# Nanobody Mutations at a Cupin-Domain Surface

The target is an (S)-ureidoglycine aminohydrolase cupin domain-containing protein from Gammaproteobacteria.

Target sequence: MPVTIDKVVAFSHHPLAPTASEPPPERRFEGTPKQGTANYFTDSTRQLDAGFWESEPGKWHAVSERNEFCYILEGHVRIADEQGNSKDFRKGDAFMIPYGFKGTWQILEFTKKYYVIFVPESR

Starting nanobody, numbered sequentially along the chain shown: QVQLVESGGGLVQPGGSLRLSCAASRSFTTTQRVGWYRQAPGKERESVASHIGGDRTKYADSVKGRFTISRDNAKNTVYLQMNSLKPEDTAVYYCTTYDRVTDLKSWGQGTQVTVSS

The structures here are computed, and every change in binding is a model's prediction, not a measurement.

## R56→K/L104→H

With R56→K/L104→H, the modelled interface was likely far worse than that of the running best, here the starting design, which stayed in place. R56, in CDR2, had used its side chain to hydrogen-bond to the backbone of target T45, had packed on T45, and had formed a salt bridge with target E121. L104, in CDR3, had rested against target P24. The model could not settle on a placement for the new design, so its contacts cannot be compared with the old ones. Lysine keeps arginine's positive charge, so a loss of charge at position 56 cannot be the explanation.

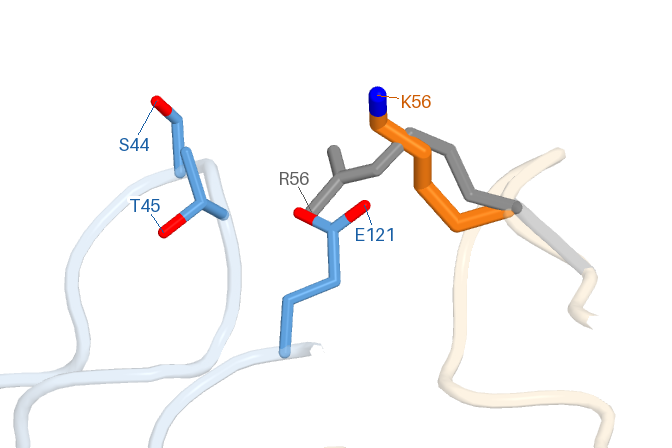
Close-up of R56→K laid onto the earlier design's pose, with the old side chain in gray, the new one in orange, and target residues S44, T45 and E121 in blue. In every panel, a dashed line is a polar contact in that particular model; only those that persist from model to model count as bonds in the text.

## Y98→W/D103→E

For the Y98→W/D103→E design, predicted binding affinity held about steady, and the mutations were not kept. Both positions lie in CDR3. Y98 had packed on target V119; W98 did the same and also touched target E65. D103 had packed on target R66 and formed a salt bridge with it; E103 kept both contacts, and its side chain added a hydrogen bond to the backbone of E65. Elsewhere, the binder's V101 gained packing on target I117, while its R33 lost packing on V119 and hydrogen bonds to the backbones of R46 and P120. The likely reason for the small effect is that each mutation preserved the character of the side chain, aromatic for aromatic and acid for acid.

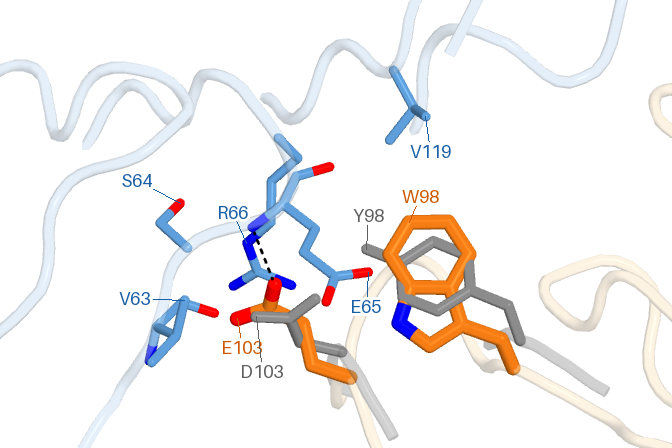
Close-up of Y98→W and D103→E, with target residues V63, S64, E65, R66 and V119.

## D103→N/K105→R

The D103→N/K105→R design's grip on the target was predicted to be tighter than before, and both mutations were carried forward. N103 gave up the salt bridge with target R66 but still packed on it, and its side chain hydrogen-bonded to the backbones of target V63 and E65. At the neighboring CDR3 position, K105 had formed a salt bridge with E65; R105 kept that bridge and packed on E65 as well. One inference is that arginine's larger charged group suits the acidic E65. The two mutations arrived together, so neither can be given the credit.

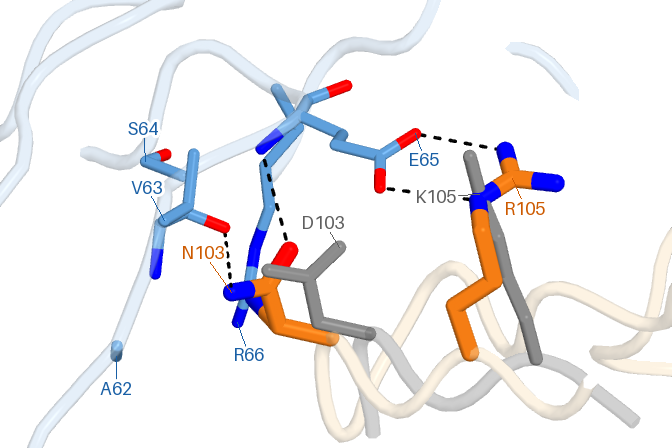
Close-up of D103→N and K105→R, with target residues A62, V63, S64, E65 and R66.

## T31→Y/V101→L

In this model, T31→Y/V101→L appeared to leave the binder better at binding the target, and both mutations joined the running best. T31, in CDR1, had only grazed target N39 and D49, whereas Y31 packed on N39. V101, in CDR3, had packed on target D49 and Y115 while its backbone hydrogen-bonded to R66. L101 kept all of this and added packing on N39. The binder's T30 also gained a hydrogen bond to target R46. Both new side chains are larger than the old ones, which plausibly let them cover more of the surface around N39, though their separate contributions are unknown.

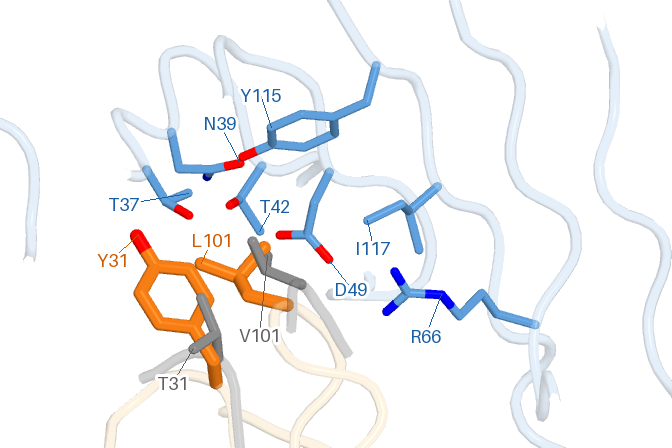
Close-up of T31→Y and V101→L, with target residues T37, N39, T42, D49, R66, Y115 and I117.

## T30→I/G53→S/K58→V

Introducing T30→I/G53→S/K58→V into the binder was predicted to keep its affinity for the target about the same, and the running best did not change. T30, in CDR1, had hydrogen-bonded to target R46 through both backbone and side chain; I30 only packed on that residue. In CDR2, G53 had scarcely met R46, while S53 packed on it. K58, also in CDR2, had packed on target E121 and S122; V58 kept only E121. The binder's R33 lost its hydrogen bond to the backbone of R123. New packing on R46 may have offset the lost polar contacts.

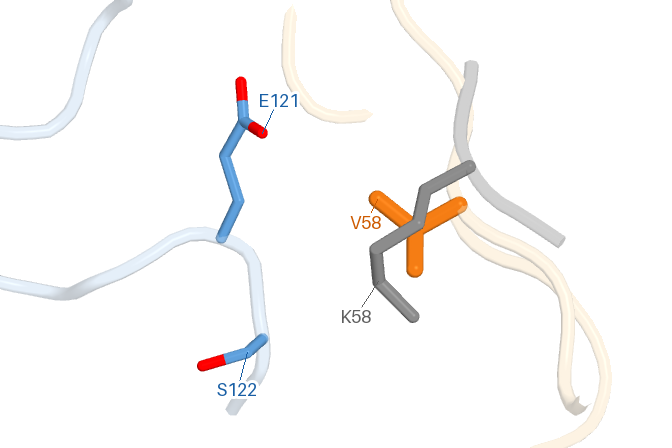
Close-up of K58→V, with target residues E121 and S122.

## Y98→E/L101→S

The Y98→E/L101→S design, modelled in complex with the target, was seemingly a far weaker binder, and it was set aside. In the running best, Y98 packed on target E65 and V119. L101 packed on target N39, D49 and Y115, with its backbone hydrogen-bonded to R66. The model found no placement it could trust for the new design, so the fate of these contacts is unknown. A plausible contributor is charge: E98 would bring a negative side chain close to the negative E65. The swap of a greasy leucine for a small polar serine came at the same time, so the damage cannot be divided between them.

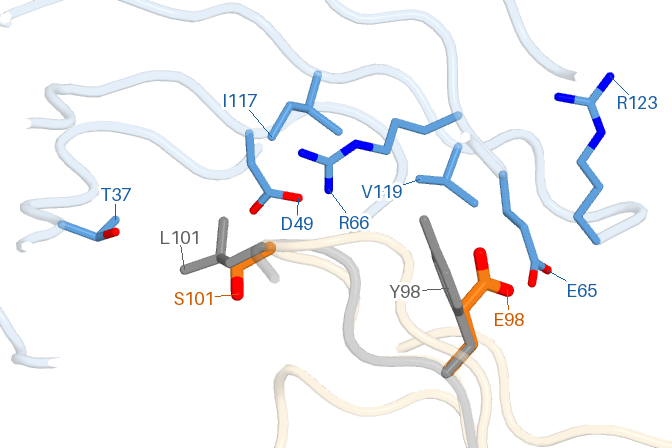
Close-up of Y98→E and L101→S laid onto the earlier design's pose, with target residues T37, D49, E65, R66, I117, V119 and R123.

## R33→Y/L101→F/T102→R

For R33→Y/L101→F/T102→R, the modelled interface was likely worse than that of the running best, which was retained. R33, in CDR1, had used its side chain to hydrogen-bond to the backbones of target R46, V119, P120 and R123, and had packed on V119. Y33 kept only the R46 bond and the V119 packing. F101 packed on target N39, D49 and I117, but lost Y115 and the backbone hydrogen bond to R66. R102, in CDR3, gained a side-chain hydrogen bond to the backbone of target E22, and the binder's K58 formed a salt bridge with E121. The binder's Y31 and I52 lost their packing on N39 and E121. Tyrosine has fewer hydrogen-bonding groups than arginine, which may be why position 33 held on to less.

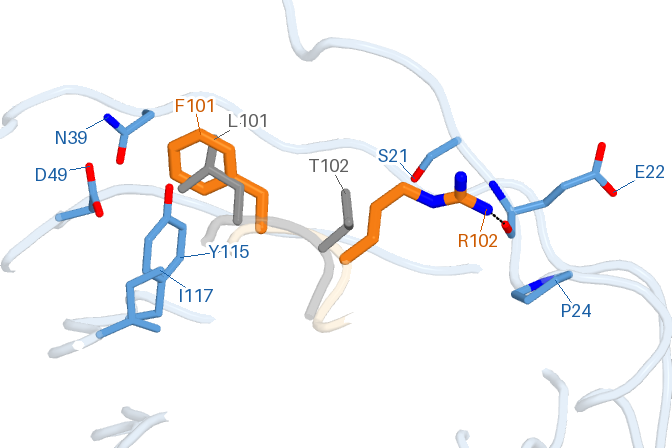
Close-up of L101→F and T102→R, with target residues S21, E22, P24, N39, D49, Y115 and I117.

## R33→K/L101→M/L104→A

For the R33→K/L101→M/L104→A design, predicted binding affinity declined sharply, and none of the three mutations was kept. K33 retained just one of arginine's four backbone partners on the target, R123, and lost the packing on V119. M101 still packed on target N39 and D49 but lost Y115 and the backbone hydrogen bond to R66. L104 had packed on target P24, and A104 made no lasting contact at all. Alanine is probably too small to reach that proline. With three positions weakened at once, the model does not show which loss mattered most.

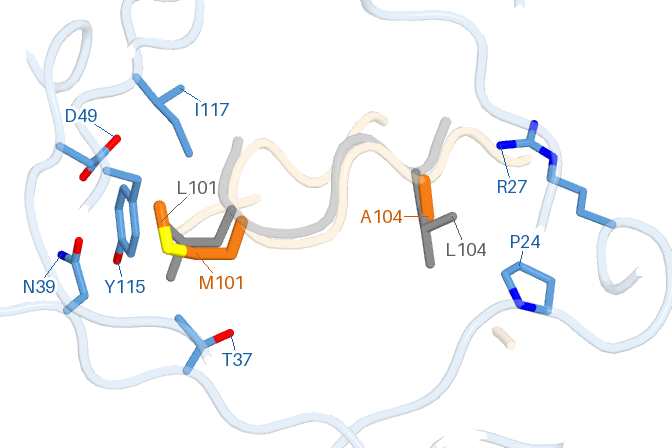
Close-up of L101→M and L104→A, with target residues P24, R27, T37, N39, D49, Y115 and I117.

## G54→D/K58→V/N103→D

The G54→D/K58→V/N103→D design's grip on the target was predicted to be tighter than before, and all three mutations were carried forward. D54, in CDR2, grazed target R46 just as G54 had. V58 kept its packing on target E121 and lost S122. D103 regained the salt bridge with target R66, packed on S64 as well as R66, and kept its side-chain hydrogen bond to the backbone of E65, while losing the one to V63. The framework residue S47 gained a hydrogen bond to the backbone of target S122, but T30 lost its bonds to R46, and R56 lost its bond to the backbone of T45. The regained pairing of opposite charges at D103 is a reasonable explanation, but not an isolated one.

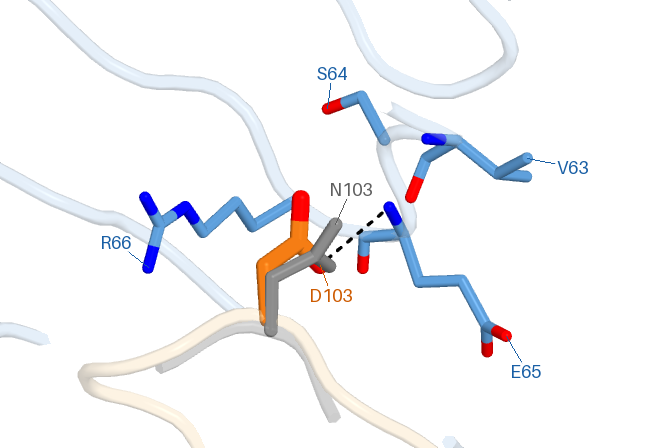
Close-up of N103→D, with target residues V63, S64, E65 and R66.

## R33→L/L101→I

In this model, R33→L/L101→I appeared to leave the binder far worse at binding the target, and the running best stood. L33 made no lasting contact, so all four side-chain hydrogen bonds to the target's backbone disappeared, along with the packing on V119. I101 kept target N39, D49 and the backbone hydrogen bond to R66, and exchanged Y115 for T37. The binder's R100 gained contacts with R46, while S47 and V58 lost theirs with S122 and E121. Leucine's side chain cannot hydrogen-bond, which probably accounts for the empty place at position 33.

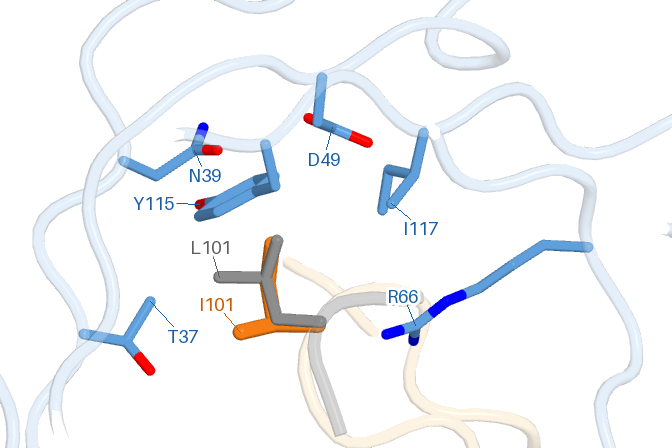
Close-up of L101→I, with target residues T37, N39, D49, R66, Y115 and I117.

## G53→S/T57→M/L104→Y

Introducing G53→S/T57→M/L104→Y into the binder was predicted to keep its affinity for the target about the same, so the mutations were not adopted. S53 packed on target R46. Position 57, in CDR2, had no lasting contact with either threonine or methionine. L104 now packed on target P24 and R27; Y104 did the same and added a hydrogen bond to E26. The binder's R100 gained contacts with R46, while S47 lost S122 and R56 lost its packing on T45. Tyrosine is probably large enough to cover the patch that leucine covered.

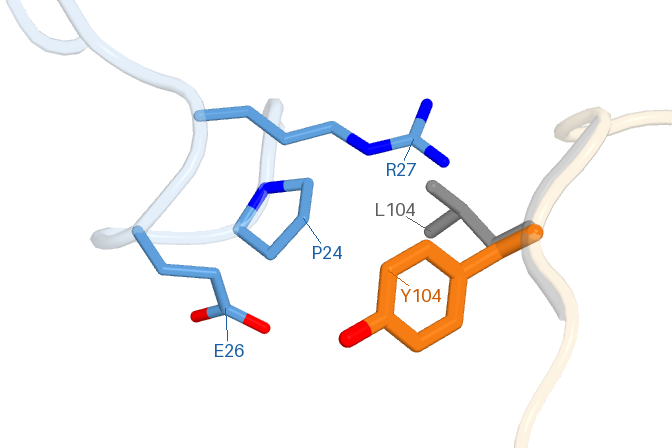
Close-up of L104→Y, with target residues P24, E26 and R27.

## Q32→E/G53→S

The Q32→E/G53→S design, modelled in complex with the target, was seemingly little different as a binder, and the running best was unchanged. Position 32, in CDR1, made no lasting contact as glutamine or as glutamate. S53 again packed on target R46, which G53 barely met. Serine adds only a small side chain, so a small effect is unsurprising.

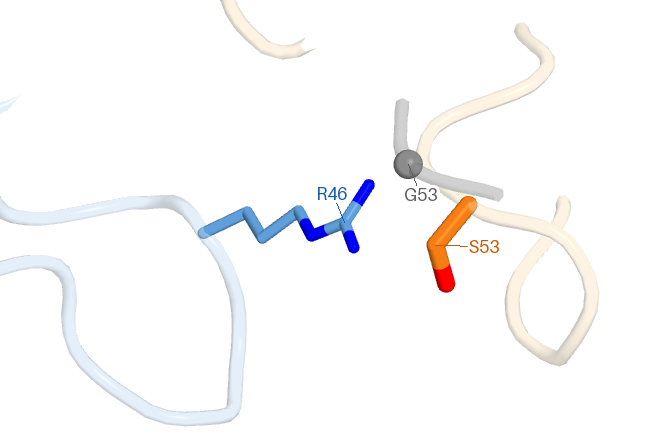
Close-up of G53→S, with target residue R46.

## T30→I/G53→S/L104→Y

For T30→I/G53→S/L104→Y, the modelled interface was likely about equal to that of the running best, which stayed as it was. T30 no longer had a lasting contact in the running best, so I30 gained packing on target R46 without giving anything up; S53 packed there too. Y104 covered target P24 and R27 but this time made no hydrogen bond to E26, so that bond is not a dependable feature. The binder's R33 and S47 each lost a backbone hydrogen bond, to R123 and S122. Those losses may have canceled the added packing.

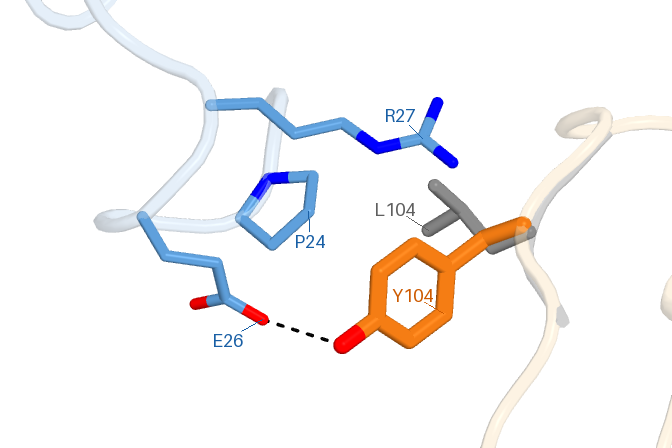
Close-up of L104→Y, with target residues P24, E26 and R27.

## I52→H/L101→F/R105→K

For the I52→H/L101→F/R105→K design, predicted binding affinity declined sharply, and the mutations were dropped. H52, in CDR2, kept isoleucine's packing on target E121 and added a backbone hydrogen bond to R46. F101 lost target Y115 and the backbone hydrogen bond to R66. K105 only grazed E65, without the salt bridge R105 had made. Y31 also lost its packing on N39. Since lysine had bridged to E65 in the starting design, that loss probably reflects the combination and not lysine alone.

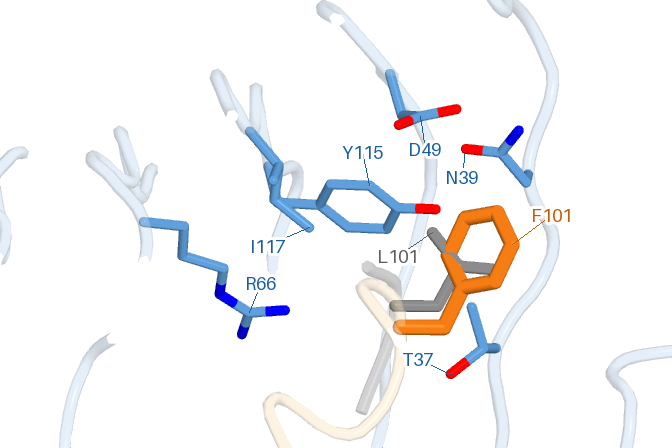
Close-up of L101→F, with target residues T37, N39, D49, R66, Y115 and I117.

## T30→I/G53→S

The T30→I/G53→S design's grip on the target was predicted to be about as tight as before, and neither mutation was kept. I30 and S53 both packed on target R46. The binder's R56 gained packing on E121 but lost it on T45, R100 gained contacts with R46, and S47 lost its hydrogen bond to S122. Extra packing on R46 apparently bought little, perhaps because contacts elsewhere shifted in exchange.

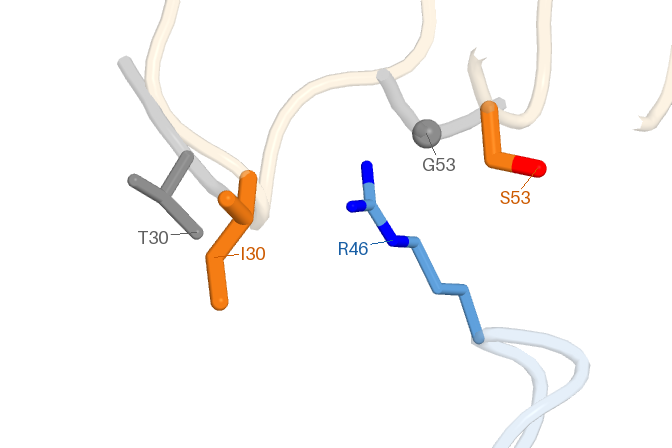
Close-up of T30→I and G53→S, with target residue R46.

## D54→Q/R56→Y/R105→Y

In this model, D54→Q/R56→Y/R105→Y appeared to leave the binder far worse at binding the target, and the running best was retained. Q54 grazed target R46 much as D54 had. Y56 barely met T45 and lost the salt bridge with E121. Y105 packed on target E65 and R123 and hydrogen-bonded to R123, but its salt bridge with E65 was gone. Tyrosine carries no positive charge to pair with either glutamate, a likely contributor at both positions.

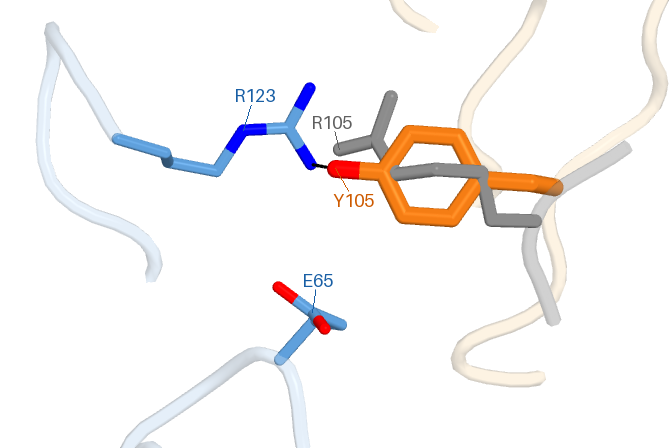
Close-up of R105→Y, with target residues E65 and R123.

## R33→S/D103→T

Introducing R33→S/D103→T into the binder was predicted to lower its affinity for the target by a wide margin, and the design was discarded. S33 made no lasting contact. T103 still packed on target R66 and gained a hydrogen bond to R27, but it lost the salt bridge with R66, the bond to the backbone of E65 and the packing on S64. Y98 lost V119, and L101 lost Y115. Serine is probably too short to replace arginine's reach, though the loss at position 103 came with it.

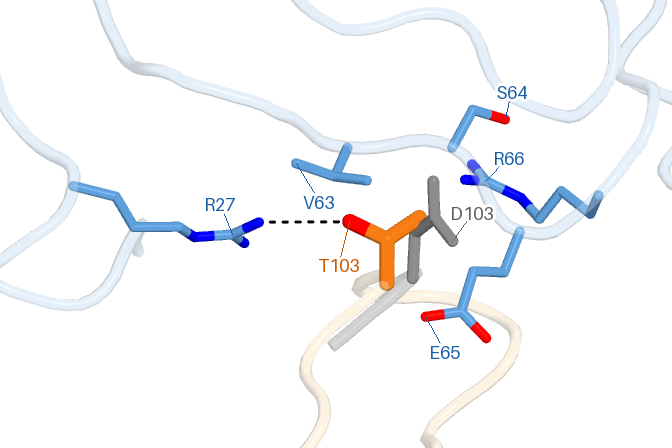
Close-up of D103→T, with target residues R27, V63, S64, E65 and R66.

## R56→K/L104→P

The R56→K/L104→P design, modelled in complex with the target, was seemingly a far weaker binder, and it was not carried forward. K56 still packed on target T45 but lost the salt bridge with E121. P104 kept R27 and lost P24. Around them, Y98 moved from E65 toward R123, R100 lost V119, and D103 lost S64. Proline's side chain is more compact than leucine's, which may explain the smaller footprint at position 104.

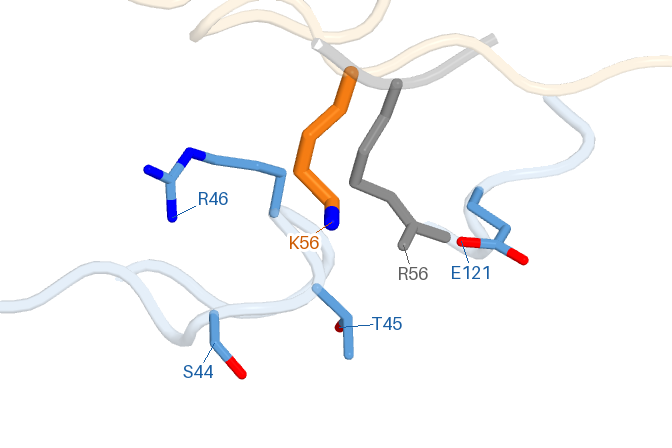
Close-up of R56→K, with target residues S44, T45, R46 and E121.

## Y31→G/G53→L/T102→I

For Y31→G/G53→L/T102→I, the modelled interface was likely worse than that of the running best, which kept its place. G31 lost the packing on target N39. L53 packed on R46, and I102 only brushed S21 and R66. R100 lost V119, and L101 lost Y115. Glycine has no side chain with which to cover N39, a plausible part of the decline.

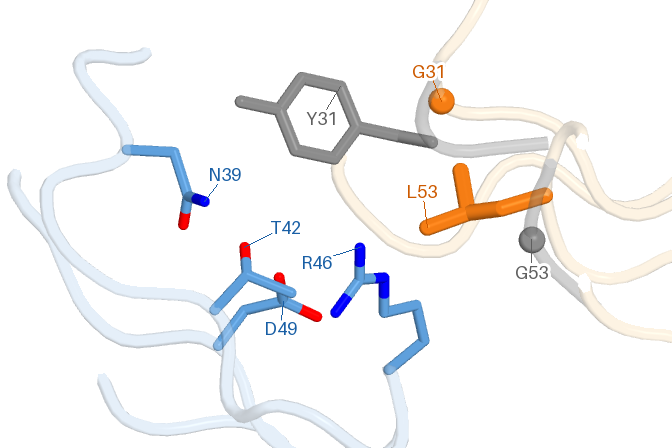
Close-up of Y31→G and G53→L, with target residues N39, T42, R46 and D49.

## The final design

The overall best was the design carrying G54→D/K58→V/N103→D on top of the earlier accepted mutations. Against the start it differs by T31→Y, G54→D, K58→V, V101→L and K105→R; position 103 is back to aspartate. It was predicted to bind far better than the starting design, in a pose the model held with confidence.

Final nanobody: QVQLVESGGGLVQPGGSLRLSCAASRSFTTYQRVGWYRQAPGKERESVASHIGDDRTVYADSVKGRFTISRDNAKNTVYLQMNSLKPEDTAVYYCTTYDRLTDLRSWGQGTQVTVSS

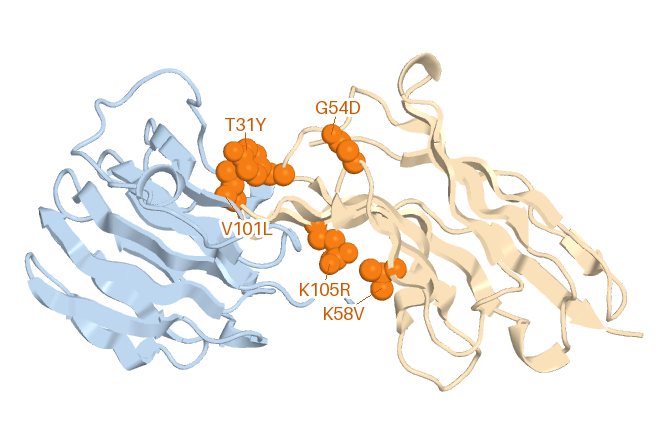
The whole final complex, with the target in pale blue, the binder in pale orange, and the side chains that differ from the start as orange spheres.

## What this target wants from a binder

The predictions favor arginine at binder position 33, where one side chain meets the backbones of target R46, V119, P120 and R123. Tyrosine, lysine, leucine and serine all appeared in weaker designs, though always alongside other mutations.

They also favor charge pairing. R56 faces target E121, and R105 faces E65. Tyrosine at both positions accompanied a large predicted loss, and lysine at 56 did so twice, each time with a change at 104. Lysine at 105 served in the starting design, so arginine there is a preference, not a requirement. At 103, aspartate suits target R66; glutamate was tolerated and asparagine appeared in an improved design, while threonine came with a large loss.

Position 101 favors leucine, packed on target N39, D49 and Y115. Serine, phenylalanine, methionine and isoleucine all came in weaker combinations. Position 104 needs enough size to cover target P24: leucine and tyrosine served, while alanine, proline and histidine accompanied large losses. Position 98 favors an aromatic side chain, and a negative charge beside E65 is best avoided. Tyrosine at 31 helps cover N39.

Extra packing on target R46 from positions 30 and 53 made little predicted difference. The predictions favor protecting the arginine, the charge pairs and the leucine contacts before adding anything at the edges.